# Designing a minibinder for a bacterial DUF2200 family protein

Target, a bacterial DUF2200 family protein: MDRNGRIYDTAFADVYPLYVAKAERKGHTRAEVDTVITWLTGYDDARLADHLAARTSFRDFFAAAELNPRASLVTGVICGVRIEELDDELMQQIRRLDKLVDEVARGRAMSKVLREG

Starting binder: SNVVEMEFFDEDTGETITIVVDVDGDEYVAQFYWLVNTAFGSDDDEEEEEEFEELYKKLLKELLKKVEEAKAAQ

Predicted starting complex, target first:
């Protein structure tokens, strides 16, 4: 069932401003959003900027990523789904990013957001 | 491609938020829910979740109206 293809083919650049807007509405910063993105994906700031400029899809964005070894510790409910119950790896990674941004917006300590135990 | 844009002024930040949806076929509703949740969603407590769901219903109604307008313009 390929009902998630529309999400996967979404340009990361179309969603990144929404992540930033959520965080800023709660008094947090673009820098904090960039921190969770780069933590999860292994990208540096220059590579992140390249993906934004190229309008890389979420599919290709995560395919090129070197996922943080602690990414699997990002669990729980986001957007009405429980991350650890998802059977598709790409959807899991998208929801992990969604979860990390939500935690930034909620003001969780960055060491806890990044699972630095 | 058949793209609908919805713009929202965020009074808290003073910025315009744009949600872009490709409305070919019927899979755009799931994409739209995800995008609205990304921009406005909260799971802090049951009351905020209910407020989000009411906002989503309003925005979905507006999206469907724009979809009909886009079809009429073809």
């Amino acid at each position: 069932m390929d009902r998630n293809g529309r999400i996967y083919d979404t340009a990361f650049a179309d969603v990144y401003p929404l992540y930033v807007a959520k965080a800023e509405r709660k008094g947090h910063t673009r820098a904090e959003v960039d921190t969770v993105i780069t933590w999860l994906t292994g990208y540096d700031d220059a590579r992140l900027a390249d993906h934004l400029a190229a309008r890389t899809s979420f599919r290709d964005f995560f395919a090129a990523a070197e996922l943080n070894p602690r990414a699997s510790l990002v669990t729980g409910v986001i957007c009405g789904v429980r991350i650890e119950e998802l059977d598709d790896e790409l959807m899991q990674q998208i929801r992990r990013l969604d979860k990390l941004v939500d935690e930034v917006a909620r003001g969780r300590a960055m060491s806890k957001v990044l699972r630095e135990g | 491609s058949n793209v609908v844009e919805m713009e929202f002024f965020d009074e808290d930040t003073g910025e315009t938020i744009t949600i872009v949806v490709d409305v070919d076929g019927d899979e755009y509703v799931a994409q739209f829910y995800w995008l609205v949740n990304t921009a406005f969603g909260s799971d802090d407590d049951e009351e905020e979740e209910e407020e989000f769901e009411e906002l989503y219903k309003k925005l979905l109604k507006e999206l469907l109206k724009k979809v009909e307008e886009a079809k009429a313009a073809q």

All structures and effects described here are computed predictions, and real binding may differ.

## Helix 1, the strands and nearby loops

Problem: What is the expected affinity change for the binder mutant Y28->H + L35->A?

Solution: A large decrease, and the binder can no longer be placed reliably. Binder Y28 only grazes target R6, whereas L35 rests against target L18. Alanine probably leaves that hydrophobic contact unfilled, though either mutation could be responsible.

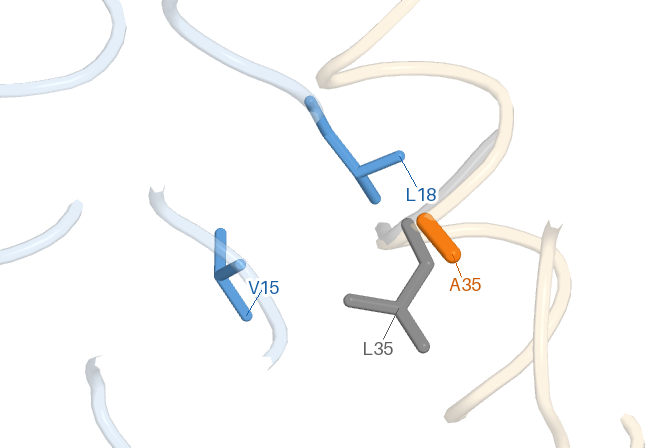
L35->A near target V15 and L18, with the old side chain gray, the new one orange and target residues blue. These views use one predicted model apiece and draw its polar contacts as dashes; the description keeps to bonds found in a majority of the models.

Problem: Relative to the current lead, would W34->L + N37->Y be expected to raise or lower binding?

Solution: Lower it, most likely. Binder W34 nestles among target I7, T10, V15, F58 and I94 and hydrogen-bonds to D98. The smaller leucine reaches only target R95. Binder Y37 adds a contact with target I78, apparently too little to compensate.

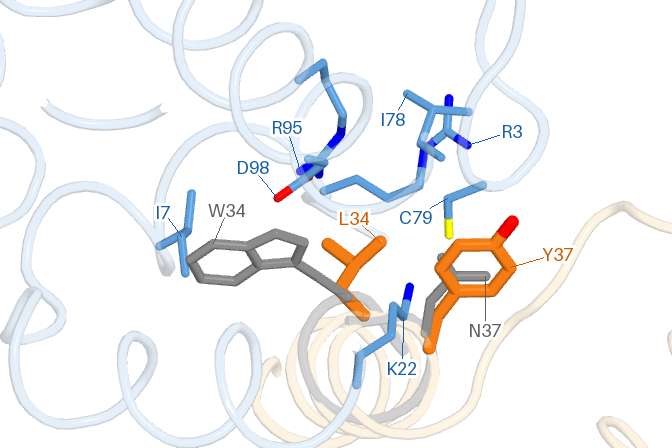
W34->L + N37->Y near target I7, I78, C79, R95 and D98.

Problem: Is D10->E + T13->R predicted to bind worse?

Solution: Yes, far worse, with no dependable binding geometry. In the current lead, binder D10 forms a salt bridge with target R25, and binder T13 touches target E24. A longer acid may misalign the bridge, or the new arginine may repel target R25.

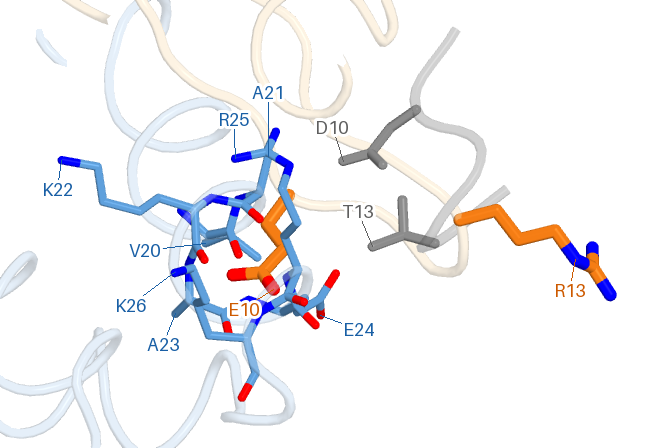
D10->E + T13->R, overlaid on the earlier pose, near target E24 and R25.

Problem: How is affinity expected to change with I19->P + D44->E?

Solution: It falls. Binder position 19 loses its hold on target L18, and proline, lacking a backbone NH, may also distort strand 2. Binder E44 still touches target R106 but gives up the salt bridges to K26 and R106.

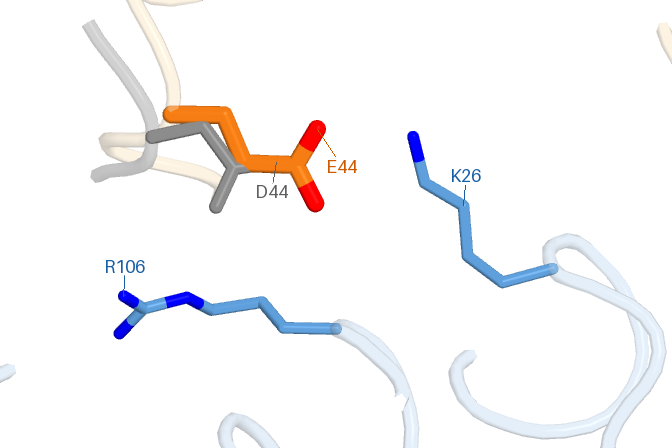
D44->E near target K26 and R106.

## Along helix 1 and the loop before it

Problem: Would I19->F + Q31->F be expected to raise or lower binding?

Solution: Neither, most likely. Binder F19 preserves the contact with target L18. Binder F31 trades a hydrogen bond to target T10 for contact across R6, I7 and T10, plausibly an even exchange. The starting design remains the current lead.

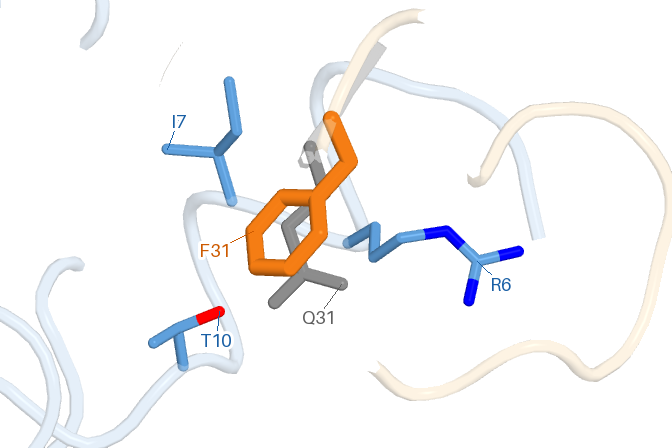
Q31->F near target R6, I7 and T10.

Problem: Is A30->E + T38->I predicted to bind worse?

Solution: No, about equally, and it is not kept. Binder E30 pairs with target R3, while binder I38 adds target V15 and D98 to its neighbours L18 and Y19. Losses elsewhere, including the bridge from binder D44 to target K26, may cancel these gains.

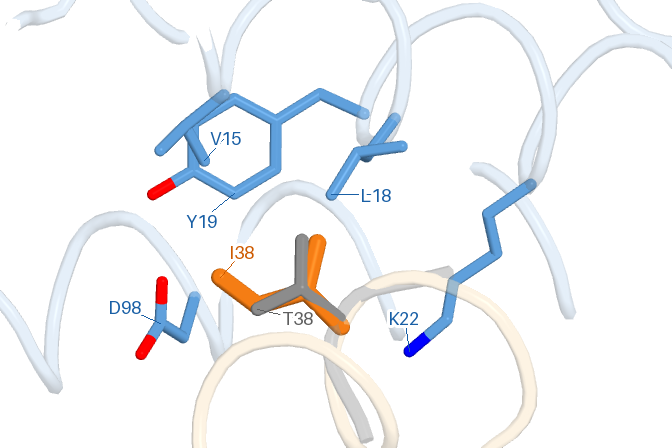
T38->I near target V15, L18, Y19, K22 and D98.

Problem: What is the expected affinity change for W34->I + L35->F?

Solution: A large decrease, with no trustworthy placement. Isoleucine has neither tryptophan's broad ring nor its hydrogen-bond donor for target D98, and phenylalanine may crowd target L18. The two effects cannot be separated.

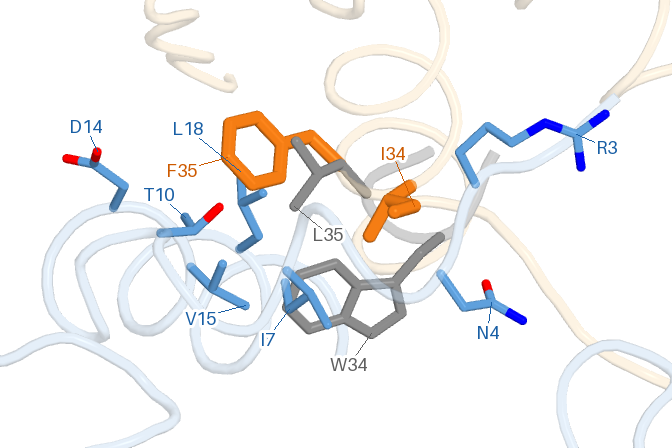
W34->I + L35->F near target I7, T10, V15 and L18.

Problem: Would E27->R + F40->N be expected to raise or lower binding?

Solution: Lower it greatly, most likely. Binder E27 leans on target R6 and binder F40 on target R25, but their replacements hardly reach them. Charge repulsion at position 27 and the loss of aromatic surface at 40 are both plausible causes.

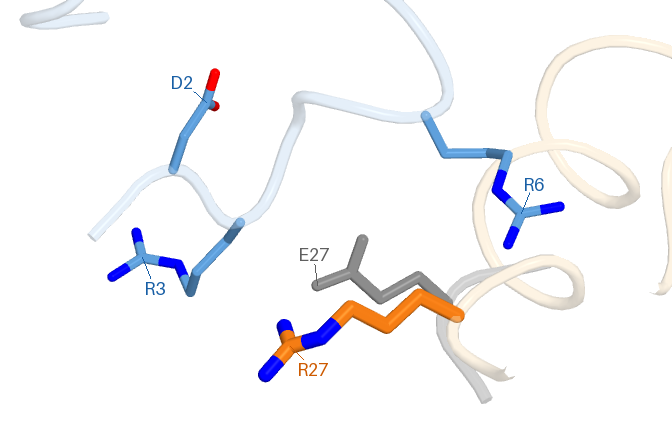
E27->R near target D2, R3 and R6.

Problem: Is A39->Y + F40->Y predicted to bind worse?

Solution: Yes, worse. Binder position 39 exchanges target L18 for A21, K22 and R25, while binder Y40 only brushes R25. Binder D10 and D12 lose that arginine too, suggesting that the added bulk disrupts the contacts around it.

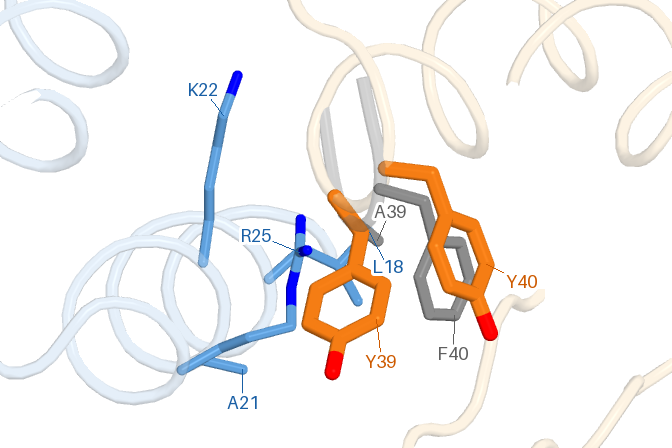
A39->Y + F40->Y near target L18, A21, K22 and R25.

Problem: What affinity change is expected for W34->D + N37->V?

Solution: A decrease, and the binder shifts. Its D34 forms salt bridges with target R6 and R95 but retains only I7 from the tryptophan's pocket. Binder V37 loses the backbone hydrogen bond to target K22. New charge pairs seem a poor substitute for a filled pocket.

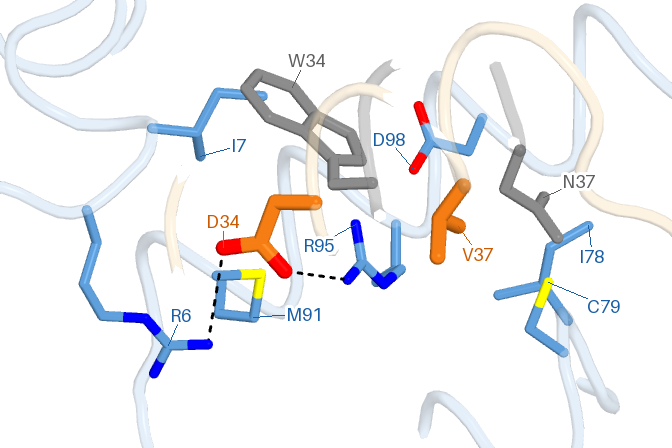
W34->D + N37->V near target R6, I7, C79 and R95.

## The charged rim

Problem: Would T13->I + D44->E be expected to raise or lower binding?

Solution: Raise it, most likely, and this mutant becomes the current lead. Where binder T13 touches only target E24, isoleucine spans A21, E24 and R25, probably against their nonpolar carbons. Binder E44 again touches target R106 without salt bridges. The contacts point toward I13, but no mutant isolates it.

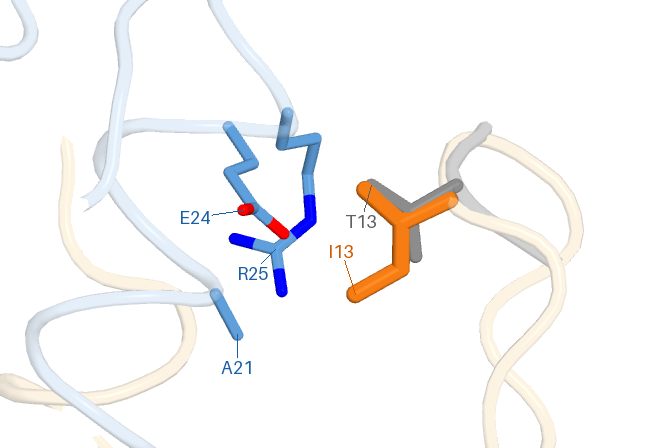
T13->I near target A21, E24 and R25.

Problem: Is D10->P + D22->G predicted to bind worse than the current lead?

Solution: Yes, worse. Proline removes the salt bridge to target R25. Glycine keeps the backbone hydrogen bond to target R6 but no longer lies against it. Both residues also tend to destabilize strands.

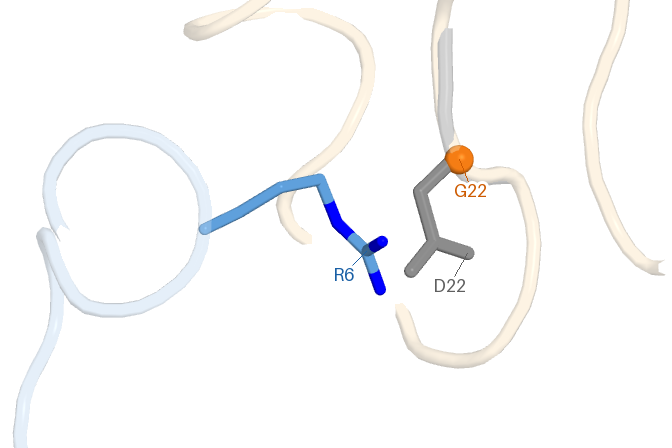
D22->G near target R6.

Problem: What is the expected affinity change for E15->R + D43->I?

Solution: An increase, so both mutations join the current lead. Binder E15 and D43 sit near like charges, target E24 and D102 respectively. Now binder R15 bridges to target E24, binder I43 makes a backbone hydrogen bond to target R106, and binder S42 hydrogen-bonds to target D102. Relieving repulsion at either site could explain the gain.

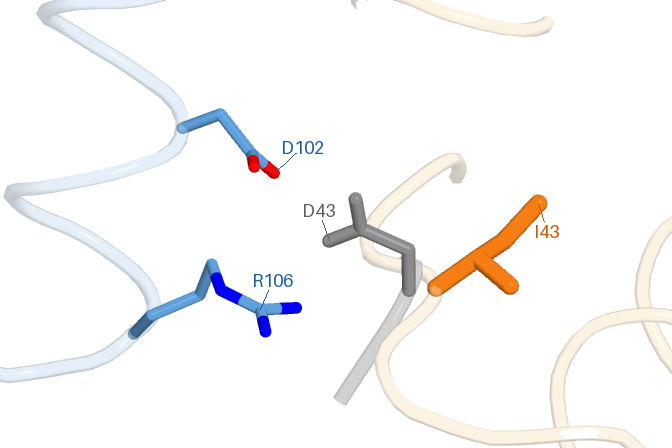
D43->I near target D102 and R106.

## The helix face and its flanks

Problem: Would A30->E + N37->H be expected to raise or lower binding?

Solution: Neither, most likely, so the current lead stays. Binder E30 only skims target N4 and I7 this time. Binder H37 keeps the links to target K22 and C79 and adds I78, with no evident benefit.

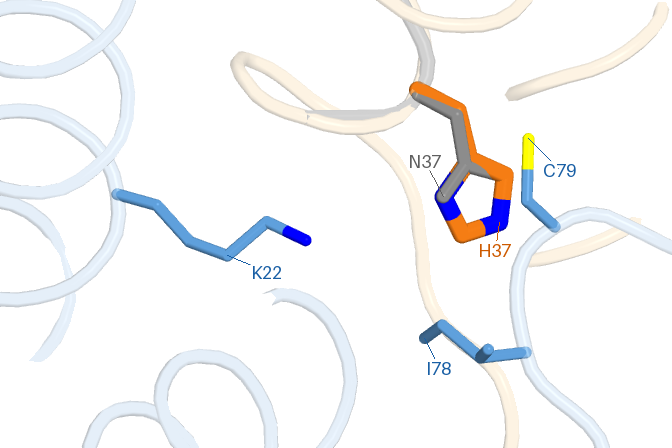
N37->H near target K22, I78 and C79.

Problem: Is D22->N + N37->H predicted to bind worse?

Solution: Yes, far worse, and the binder's position becomes uncertain. Since the previous mutant tolerates H37, suspicion falls on N22. Losing a negative charge near target R6 might matter, but binder D22's hydrogen bond involves backbone and survives with glycine, so the contacts do not explain so large a drop.

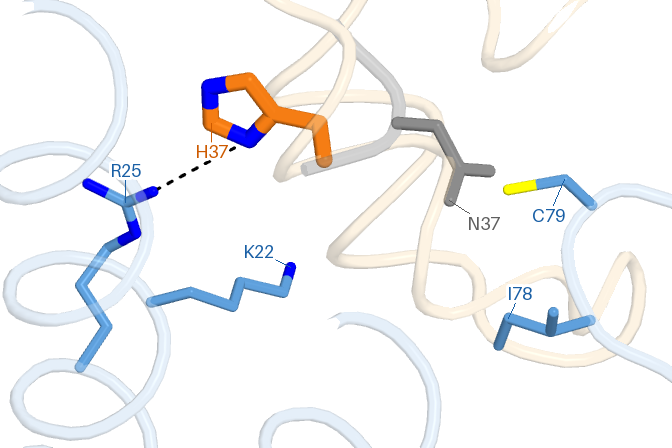
N37->H near target K22, R25, I78 and C79.

Problem: How is affinity expected to change with D10->G + D22->N?

Solution: It drops sharply, with no reliable complex. Glycine cannot form binder D10's salt bridge to target R25, although the recurring D22->N could account for much of the loss.

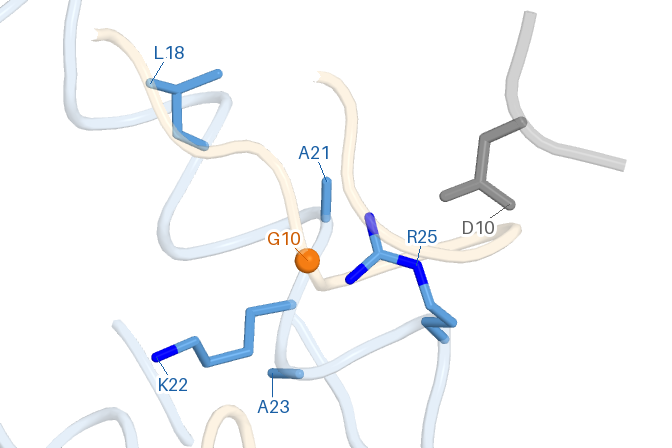
D10->G, overlaid on the earlier pose, near target A21, K22 and R25.

Problem: Would I13->Y + W34->N be expected to raise or lower binding?

Solution: Lower it greatly, most likely, leaving no convincing fit. Small, polar asparagine is unlikely to fill the pocket around target V15 and F58, and tyrosine may be too bulky beside target A21, E24 and R25.

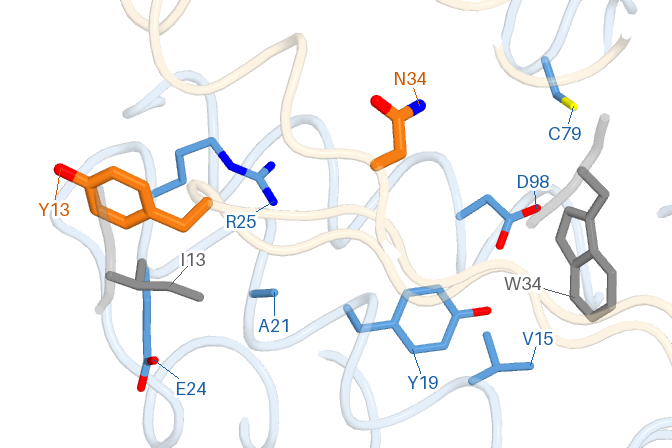
I13->Y + W34->N, overlaid on the earlier pose, near target V15, A21, E24, R25 and D98.

## What this target wants from a binder

The best design by prediction carries T13->I + E15->R + D43->I + D44->E: SNVVEMEFFDEDIGRTITIVVDVDGDEYVAQFYWLVNTAFGSIEDEEEEEEFEELYKKLLKELLKKVEEAKAAQ

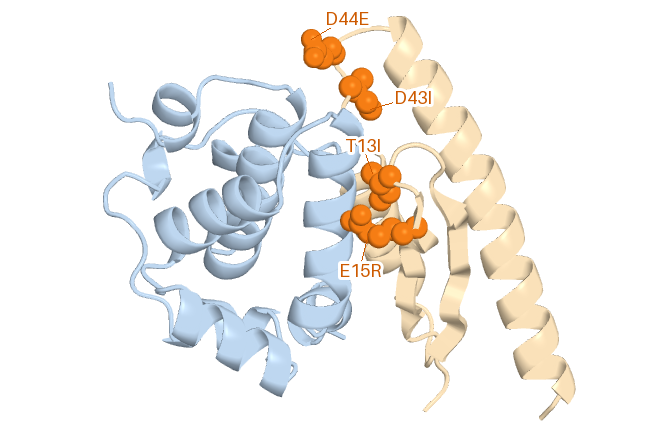
The final complex, with the target pale blue, the binder pale orange and side chains changed from the start as orange spheres.

The predictions favor a helix that seats binder W34 in the target's largely hydrophobic pocket, hydrogen-bonded to target D98, while binder I19, L35, T38 and A39 cover target L18. Around target R25, they favor aspartate at binder position 10, isoleucine at 13 and phenylalanine at 40. At the rim, they prefer a positive residue at 15 facing target E24, an uncharged one at 43 near target D102, and aspartate retained at 22.

Mutations come in pairs here, so individual roles are inferred. Still, the predictions argue against replacing W34, putting proline or glycine in the strands, adding bulk at 39, or placing arginine at 13 or 27, near the target's own arginines. Larger side chains at binder positions 30, 31, 37 and 38 can be tolerated, but their extra contacts bring no clear predicted gain.